The target is a four helix bundle protein from Bacillota.

Target sequence: MSESLVIKDFRTLKVWQKANALEQEIGELVKGFPSHEQYRLTDQLIRASRSIGANIAEGNTQLFVKRELFHANSALGSAGECRNHLLTAYQNDYINREQYDAFDKKLIEIIKMLFGYIKVLKSNSDNESDAATNW

Starting nanobody (VHH), numbered sequentially along the chain: QVQLQESGGGLVQAGGSLRLSCAASGSEFFIFNMGWYRQAPGKEREFVAGIINFDDTKYADSVKGRFTISRDNDTVYLQMNSLKPEDTAVYYCAADSNIRDGPDFDFDYWGQGTQVTVSS

In silico complex, binder last:
Amino acid sequence: MSESLVIKDFRTLKVWQKANALEQEIGELVKGFPSHEQYRLTDQLIRASRSIGANIAEGNTQLFVKRELFHANSALGSAGECRNHLLTAYQNDYINREQYDAFDKKLIEIIKMLFGYIKVLKSNSDNESDAATNW
Amino acid sequence: QVQLQESGGGLVQAGGSLRLSCAASGSEFFIFNMGWYRQAPGKEREFVAGIINFDDTKYADSVKGRFTISRDNDTVYLQMNSLKPEDTAVYYCAADSNIRDGPDFDFDYWGQGTQVTVSS
């Protein structure tokens, strides 16, 4: 662990920026869903999409790489959940094929970015002193 | 490590077209930004075009309207139309694996380059 602590800014993380942009787009997308889904599919999709960025931010704030990796993996799970809910929206005709394909592509890009983020975290952990592993 | 392999260079007459491509490979790479630079003999390397993140494109003033950059996963393309003798240069592919924001076009990885020659 370094001798000084610095408040990290998760907003500078490219993967967080992408997840946050997707969250906003999903917020607009669900306005077209029927009202009977408001506390069902709409709520589930909104929560899953918000969880991607939230997990990245929570992990990046952590002092220990092992904890950051845990939260990065949780963000990966939330991205997968979003893909499931978008498929359900498509299967119920709440979104068309063009919308489904566009959003699914963005989620796949976020997943790939999370893989890259995790690889960087693992590489940094391999280069840190033993103090970084005691928390 | 990330390796960049350019292709598509060659000799073309003025007014013609070429399409450059550059494939990134490596077991540990994740590529956020990609771009193209060029260097003519006796001149400094100059920016041509870039894709920031996956969608935001930028171009040097000298190529706007003639060149189009595009990206498919880890492959970047440069469609060069209405070529001029002044476009003659070695064209370099560039890539960036930084997880955080930084200066645009602060690329970490470079290809070996591909020659583009535009004859009168």

All structures and effects described here are computed, and none is measured by experiment.

Assuming the binder acquires R100F in CDR3, the complex is predicted to be less stable. Neither the starting design nor this variant docks reliably, so no contact explains the effect of trading a charge for an aromatic ring. The starting design remains the parent.

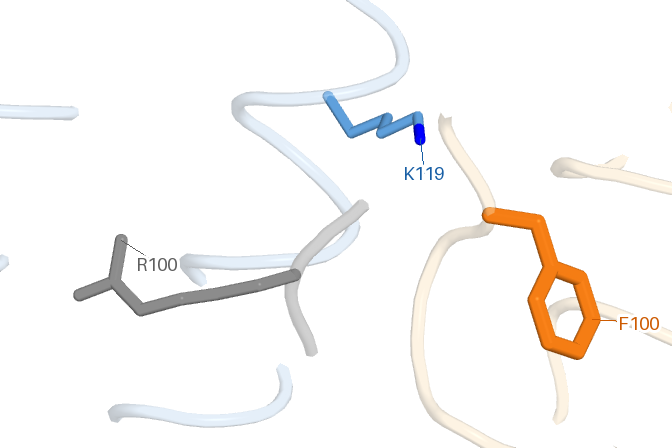
R100F near target K119, with the old binder laid onto the new pose; close-ups show the old side chain in gray, the new in orange and target residues in blue. The close-ups each come from a single predicted structure, whose polar contacts are dashed; the description keeps to bonds found in a majority of the models.

Taken as a pair, N33R/D101N appears to disfavor binding in the model. The substitutions add a positive charge to CDR1 and remove a negative one from CDR3. The binding mode stays uncertain, leaving no contacts to interpret, and both are dropped.

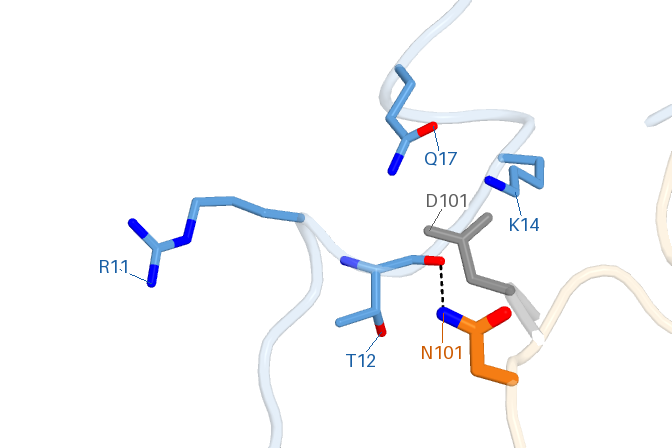
D101N with target R11, T12, K14 and Q17.

With D55F/D101Q applied, predicted binding is greatly enhanced, and a well-defined complex emerges. F55 in CDR2 lies against target K105 and E109, whose long side chains offer a ring some nonpolar surface. Q101 in CDR3 forms a backbone-to-backbone hydrogen bond with target T12 and rests against K14. Both replace aspartates, which are costly to bury, but their contributions cannot be separated. This variant becomes the parent.

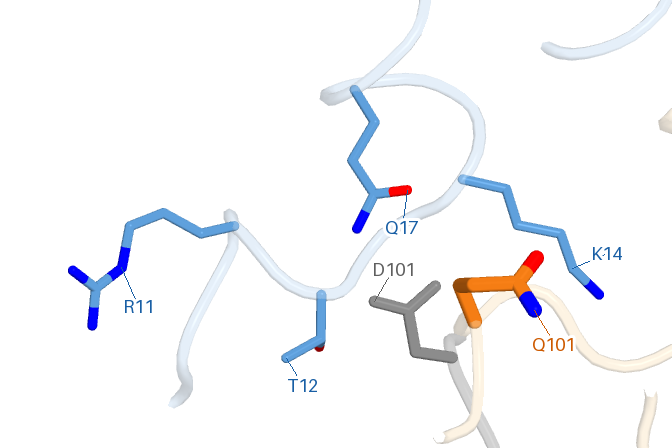
D101Q with target R11, T12, K14 and Q17.

Once N53G is introduced in CDR2, the modelled interaction strengthens greatly. N53 sits against target M113, whereas G53 only grazes K18 and E109. Meanwhile, binder F29 settles onto target K119, V120 and S123. Removing the side chain plausibly relieves crowding or frees the loop to seat better. N53G is carried forward with D55F/D101Q.

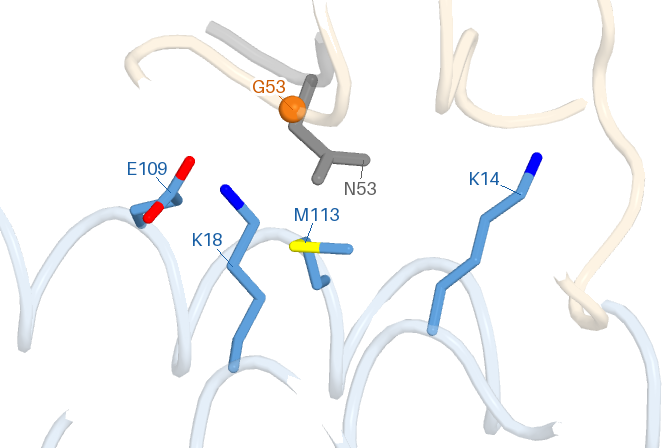
N53G with target K14, K18, E109 and M113.

I52V/F55D, compared with the parent, produces much looser predicted binding. Binder position 52 keeps its backbone hydrogen bond to target K18. D55 gives up the ring's packing against target K105, K106 and E109 for salt bridges with K18 and K106, and binder N73 gains a hydrogen bond to target K112. Lost packing and the aspartate's closeness to the like-charged E109 may outweigh these gains, though the smaller V52 could also contribute. The parent is kept.

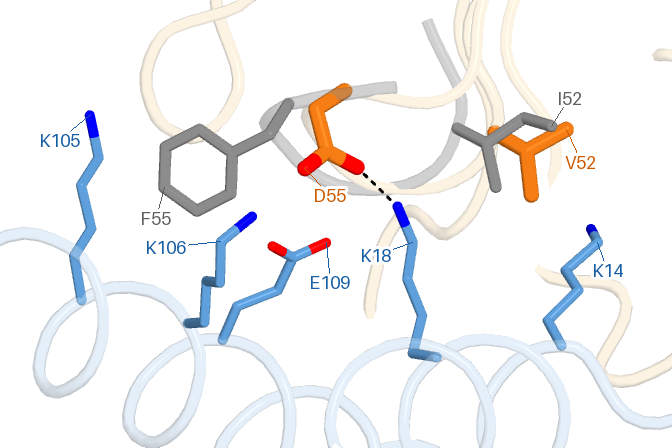
I52V/F55D with target K14, K18, K105, K106 and E109.

In the computational screen, F30W/G53E is predicted to weaken binding sharply, and the variant has no dependable placement. In the parent, F30 of CDR1 covers target K112, M113 and G116. A larger ring may not fit there, and E53 would bring bulk and negative charge near target E109. Either could be responsible, and neither is retained.

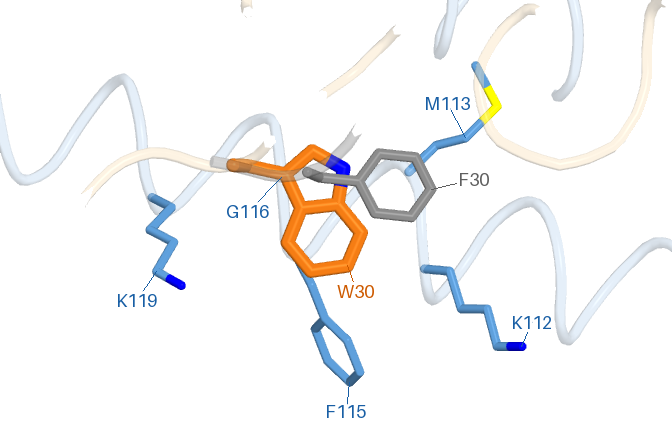
F30W with target K112, M113, F115, G116 and K119.

Assuming the binder acquires N33H, the complex is expected to be far less stable. Histidine leans on target K14 just as asparagine does, and the one contact lost is between binder F29 and target S123. So small a change does not explain the size of the drop. N33 stays.

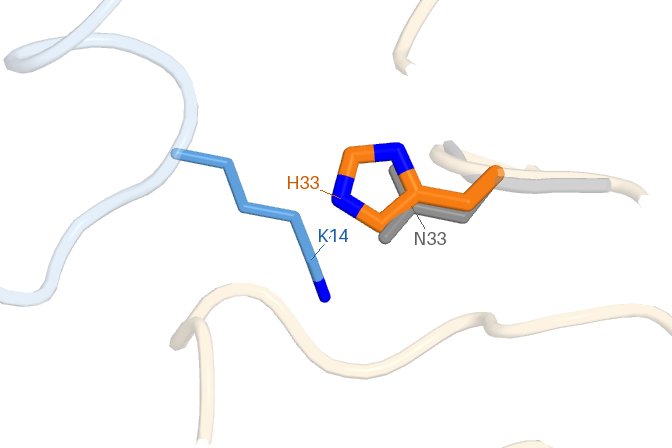
N33H with target K14.

Taken on its own, F32W appears to strongly disfavor binding in the model. F32 in CDR1 fits against target K14, M113 and G116, while W32 keeps K14 and M113 but leaves G116. Binder E28 also loses its backbone hydrogen bond to target K119, and binder F29 lifts off K119 and V120. The larger ring probably pushes CDR1 away from the helix, and it is not kept.

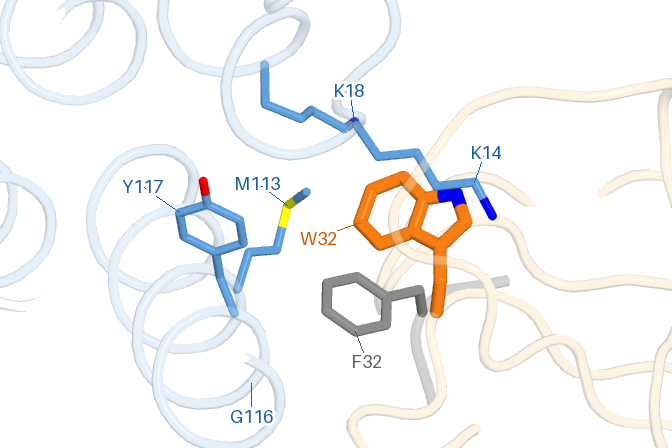
F32W with target K14, K18, M113, G116 and Y117.

With D56V applied, predicted binding is greatly reduced, and the binder's position becomes uncertain. D56 in CDR2 forms a salt bridge with target K18, which valine cannot make. That charge pair likely helps anchor the loop, and the parent retains it.

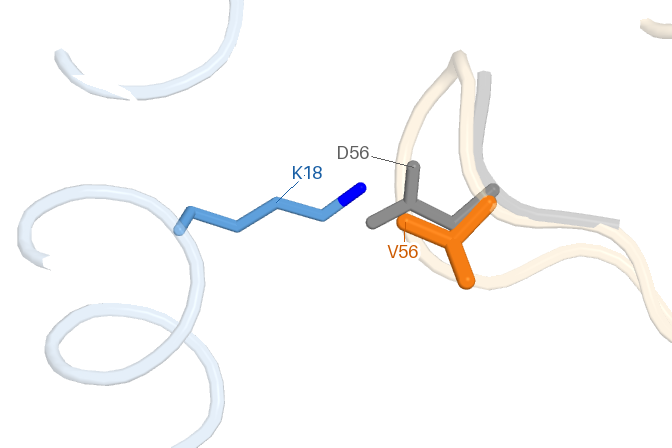
D56V with target K18, the variant laid onto the parent's pose.

Once G53D is introduced, the modelled interaction weakens markedly. Where glycine hardly meets the target, aspartate presses against K18 and forms a salt bridge with it, but also sits near the negative E109. Binder R100 gains a hydrogen bond to target N60, while binder E28 loses its bond to K119 and F29 leaves K119 and V120. Since neutral asparagine also fares worse than glycine, the side chain itself may be the problem, with repulsion adding to it. G53 stays.

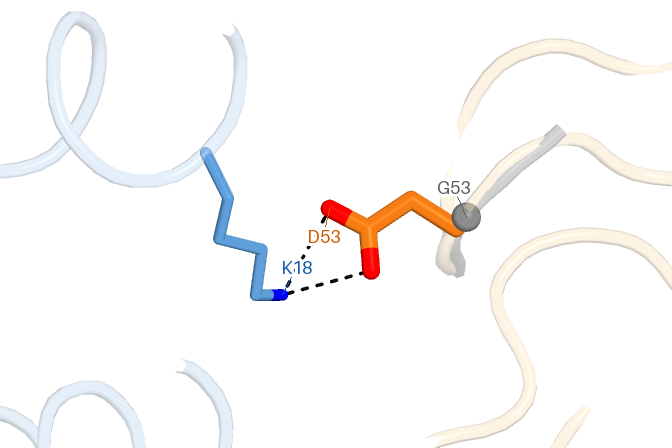
G53D with target K18, the old binder laid onto the new pose.

F55V/D56G, compared with the parent, produces far looser predicted binding, with no settled arrangement on the target. It removes both the ring lying across target K105, K106 and E109 and the carboxylate paired with K18. Given the result for D56V, the missing salt bridge may be enough, so the valine's share is unknown. Both are discarded.

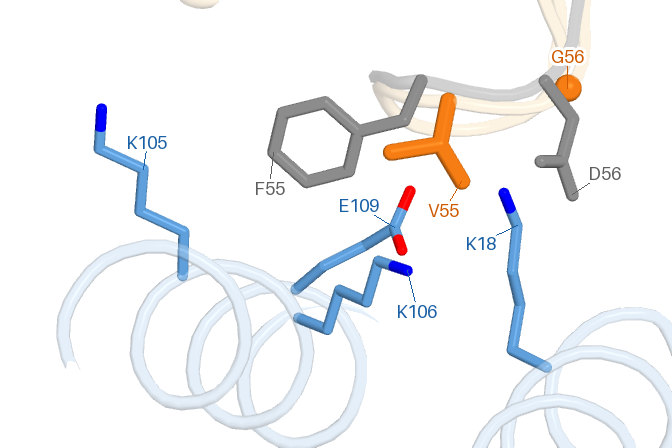
F55V/D56G with target K18, K105, K106 and E109, the variant laid onto the parent's pose.

In the computational screen, F55V/Q101D is predicted to weaken binding greatly. V55 only brushes target K18, K105 and E109, apparently too short to replace the ring. D101 keeps the backbone bond with target T12 and adds a hydrogen bond to Q17, but loses glutamine's packing against K14. Binder F29 also leaves its target patch. Thinner packing in both loops is a plausible cause, though neither substitution is isolated. The parent is unchanged.

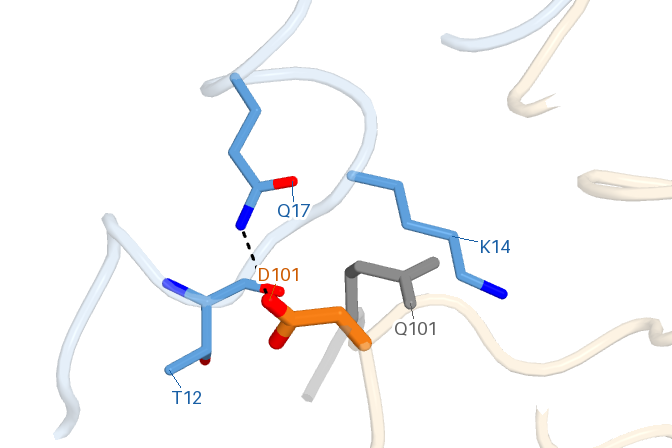
Q101D with target T12, K14 and Q17.

Assuming the binder acquires N33E/R100H, the complex is predicted to be much less stable, and no reliable binding mode remains. The parent's R100 hydrogen bonds to target T12 and the backbone of D9 while lying along T12 and L13, a reach histidine probably lacks. E33 might be expected to suit the neighboring target K14, but the pair reveals nothing about it alone. Neither is adopted.

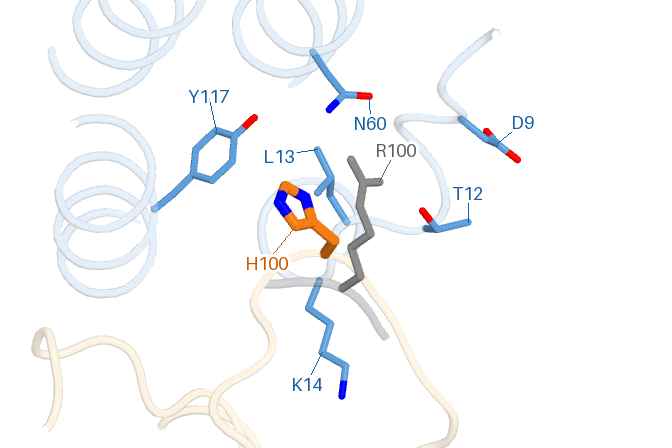
R100H with target D9, T12, L13, K14, N60 and Y117.

Taken on its own, F29I appears to be roughly binding-neutral in the model. F29 touches target K119, V120 and S123, whereas I29 makes no lasting contact, and binder F32 also loses target M113. The F29 patch therefore seems dispensable, and its gain or loss probably does not explain the large effects in earlier variants. With no clear improvement, the parent keeps F29.

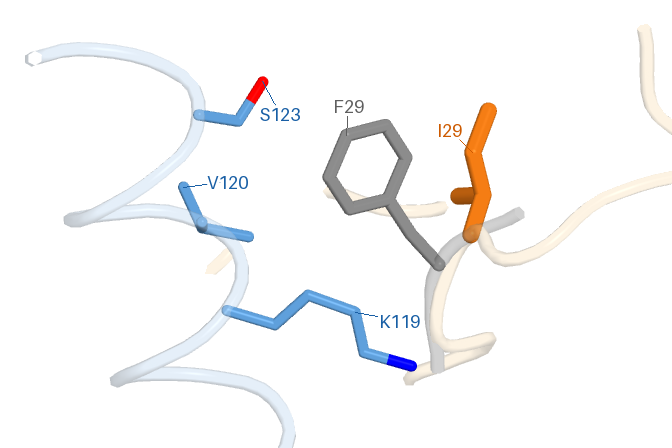
F29I with target K119, V120 and S123.

With R100L applied, predicted binding is sharply reduced. Leucine abandons arginine's contacts with target D9, T12 and L13, instead resting against Y117 and V120 and forming a backbone bond with K14. The rest of the interface shifts: binder F30 loses target M113 and G116, binder F29 moves from S123 to G116, and binder I99 and F32 pick up G116 and E109, respectively. The new packing apparently cannot replace arginine's polar anchoring, so R100 stays.

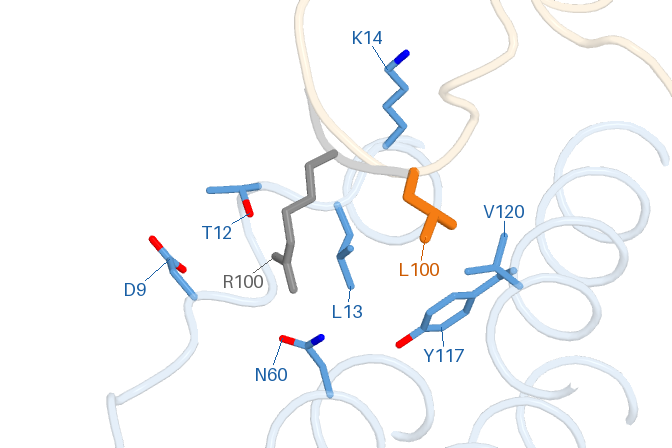
R100L with target D9, T12, L13, K14, N60, Y117 and V120.

Once R100G is introduced, the modelled interaction weakens greatly and the binder no longer docks in a defined way. Glycine has no side chain to reach target D9, T12 or L13, and may also loosen CDR3. This supports an anchoring role for the arginine, which is retained.

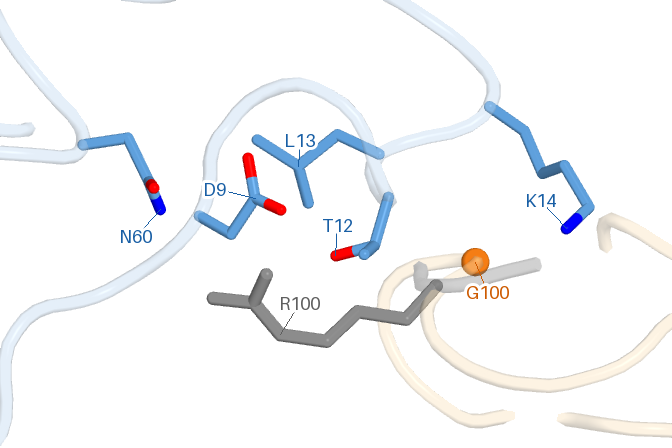
R100G with target D9, T12, L13, K14 and N60.

F32L/D96G, compared with the parent, produces much looser predicted binding and an unresolved placement. Leucine replaces the flat ring that meets target K14, M113 and G116, and glycine removes the salt bridge from D96 in CDR3 to K14. Both disturb the surroundings of the same lysine, so the loss cannot be assigned to either. The parent is kept.

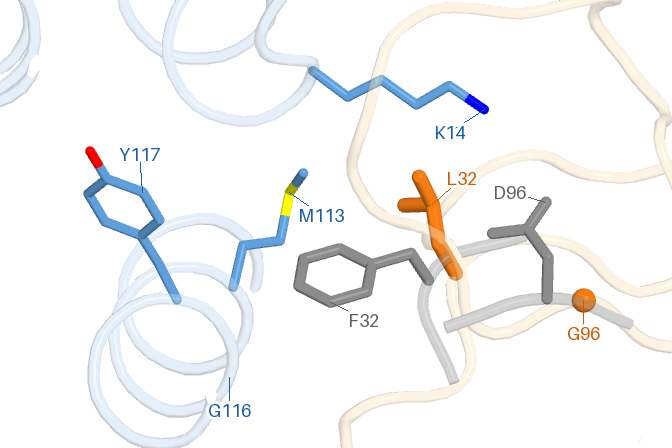
F32L/D96G with target K14, M113, G116 and Y117.

The best design overall is N53G/D55F/D101Q, with a well-defined modelled interface and far better predicted binding than the start.

Final sequence: QVQLQESGGGLVQAGGSLRLSCAASGSEFFIFNMGWYRQAPGKEREFVAGIIGFFDTKYADSVKGRFTISRDNDTVYLQMNSLKPEDTAVYYCAADSNIRQGPDFDFDYWGQGTQVTVSS

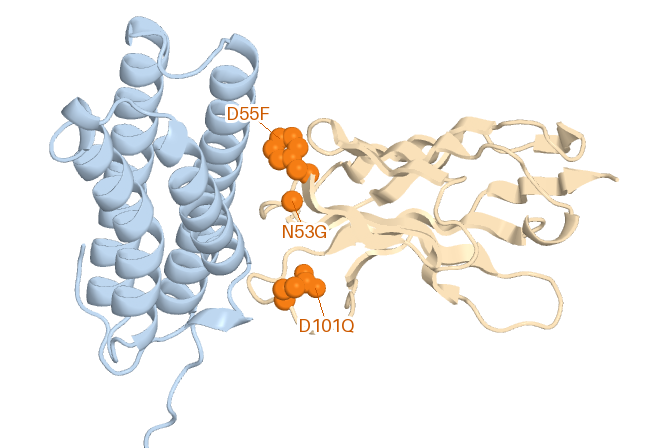
The whole final complex, with the target in pale blue, the binder in pale orange and the side chains that differ from the start as orange spheres.

For this target, the predictions favor a binder that combines aromatic packing along a helix with well-placed polar anchors. Binder F30 and F32 cover the surface around target M113 and G116, while F54 and F55 lie along K105, K106, E109 and K112. Phenylalanine is preferred to tryptophan at 32 and, on the evidence of paired substitutions only, to tryptophan at 30 and to valine or aspartate at 55. Glycine is favored at binder position 53, whereas the ring at 29 appears optional.

Among the polar contacts, the predictions favor an acid at binder position 56 for target K18, and arginine at 100 for target D9, T12 and L13. Target K14 is surrounded by binder F32, N33, D96, N98, I99 and Q101, with I99 also reaching target L13, Y117 and V120. Of these, N98 and I99 are untested, and D96 and Q101 are changed only in pairs. The changes to avoid are extra bulk at binder positions 32 and 33, loss of the D56 or R100 side chains, and acids near target E109, even when they gain a salt bridge to a nearby lysine.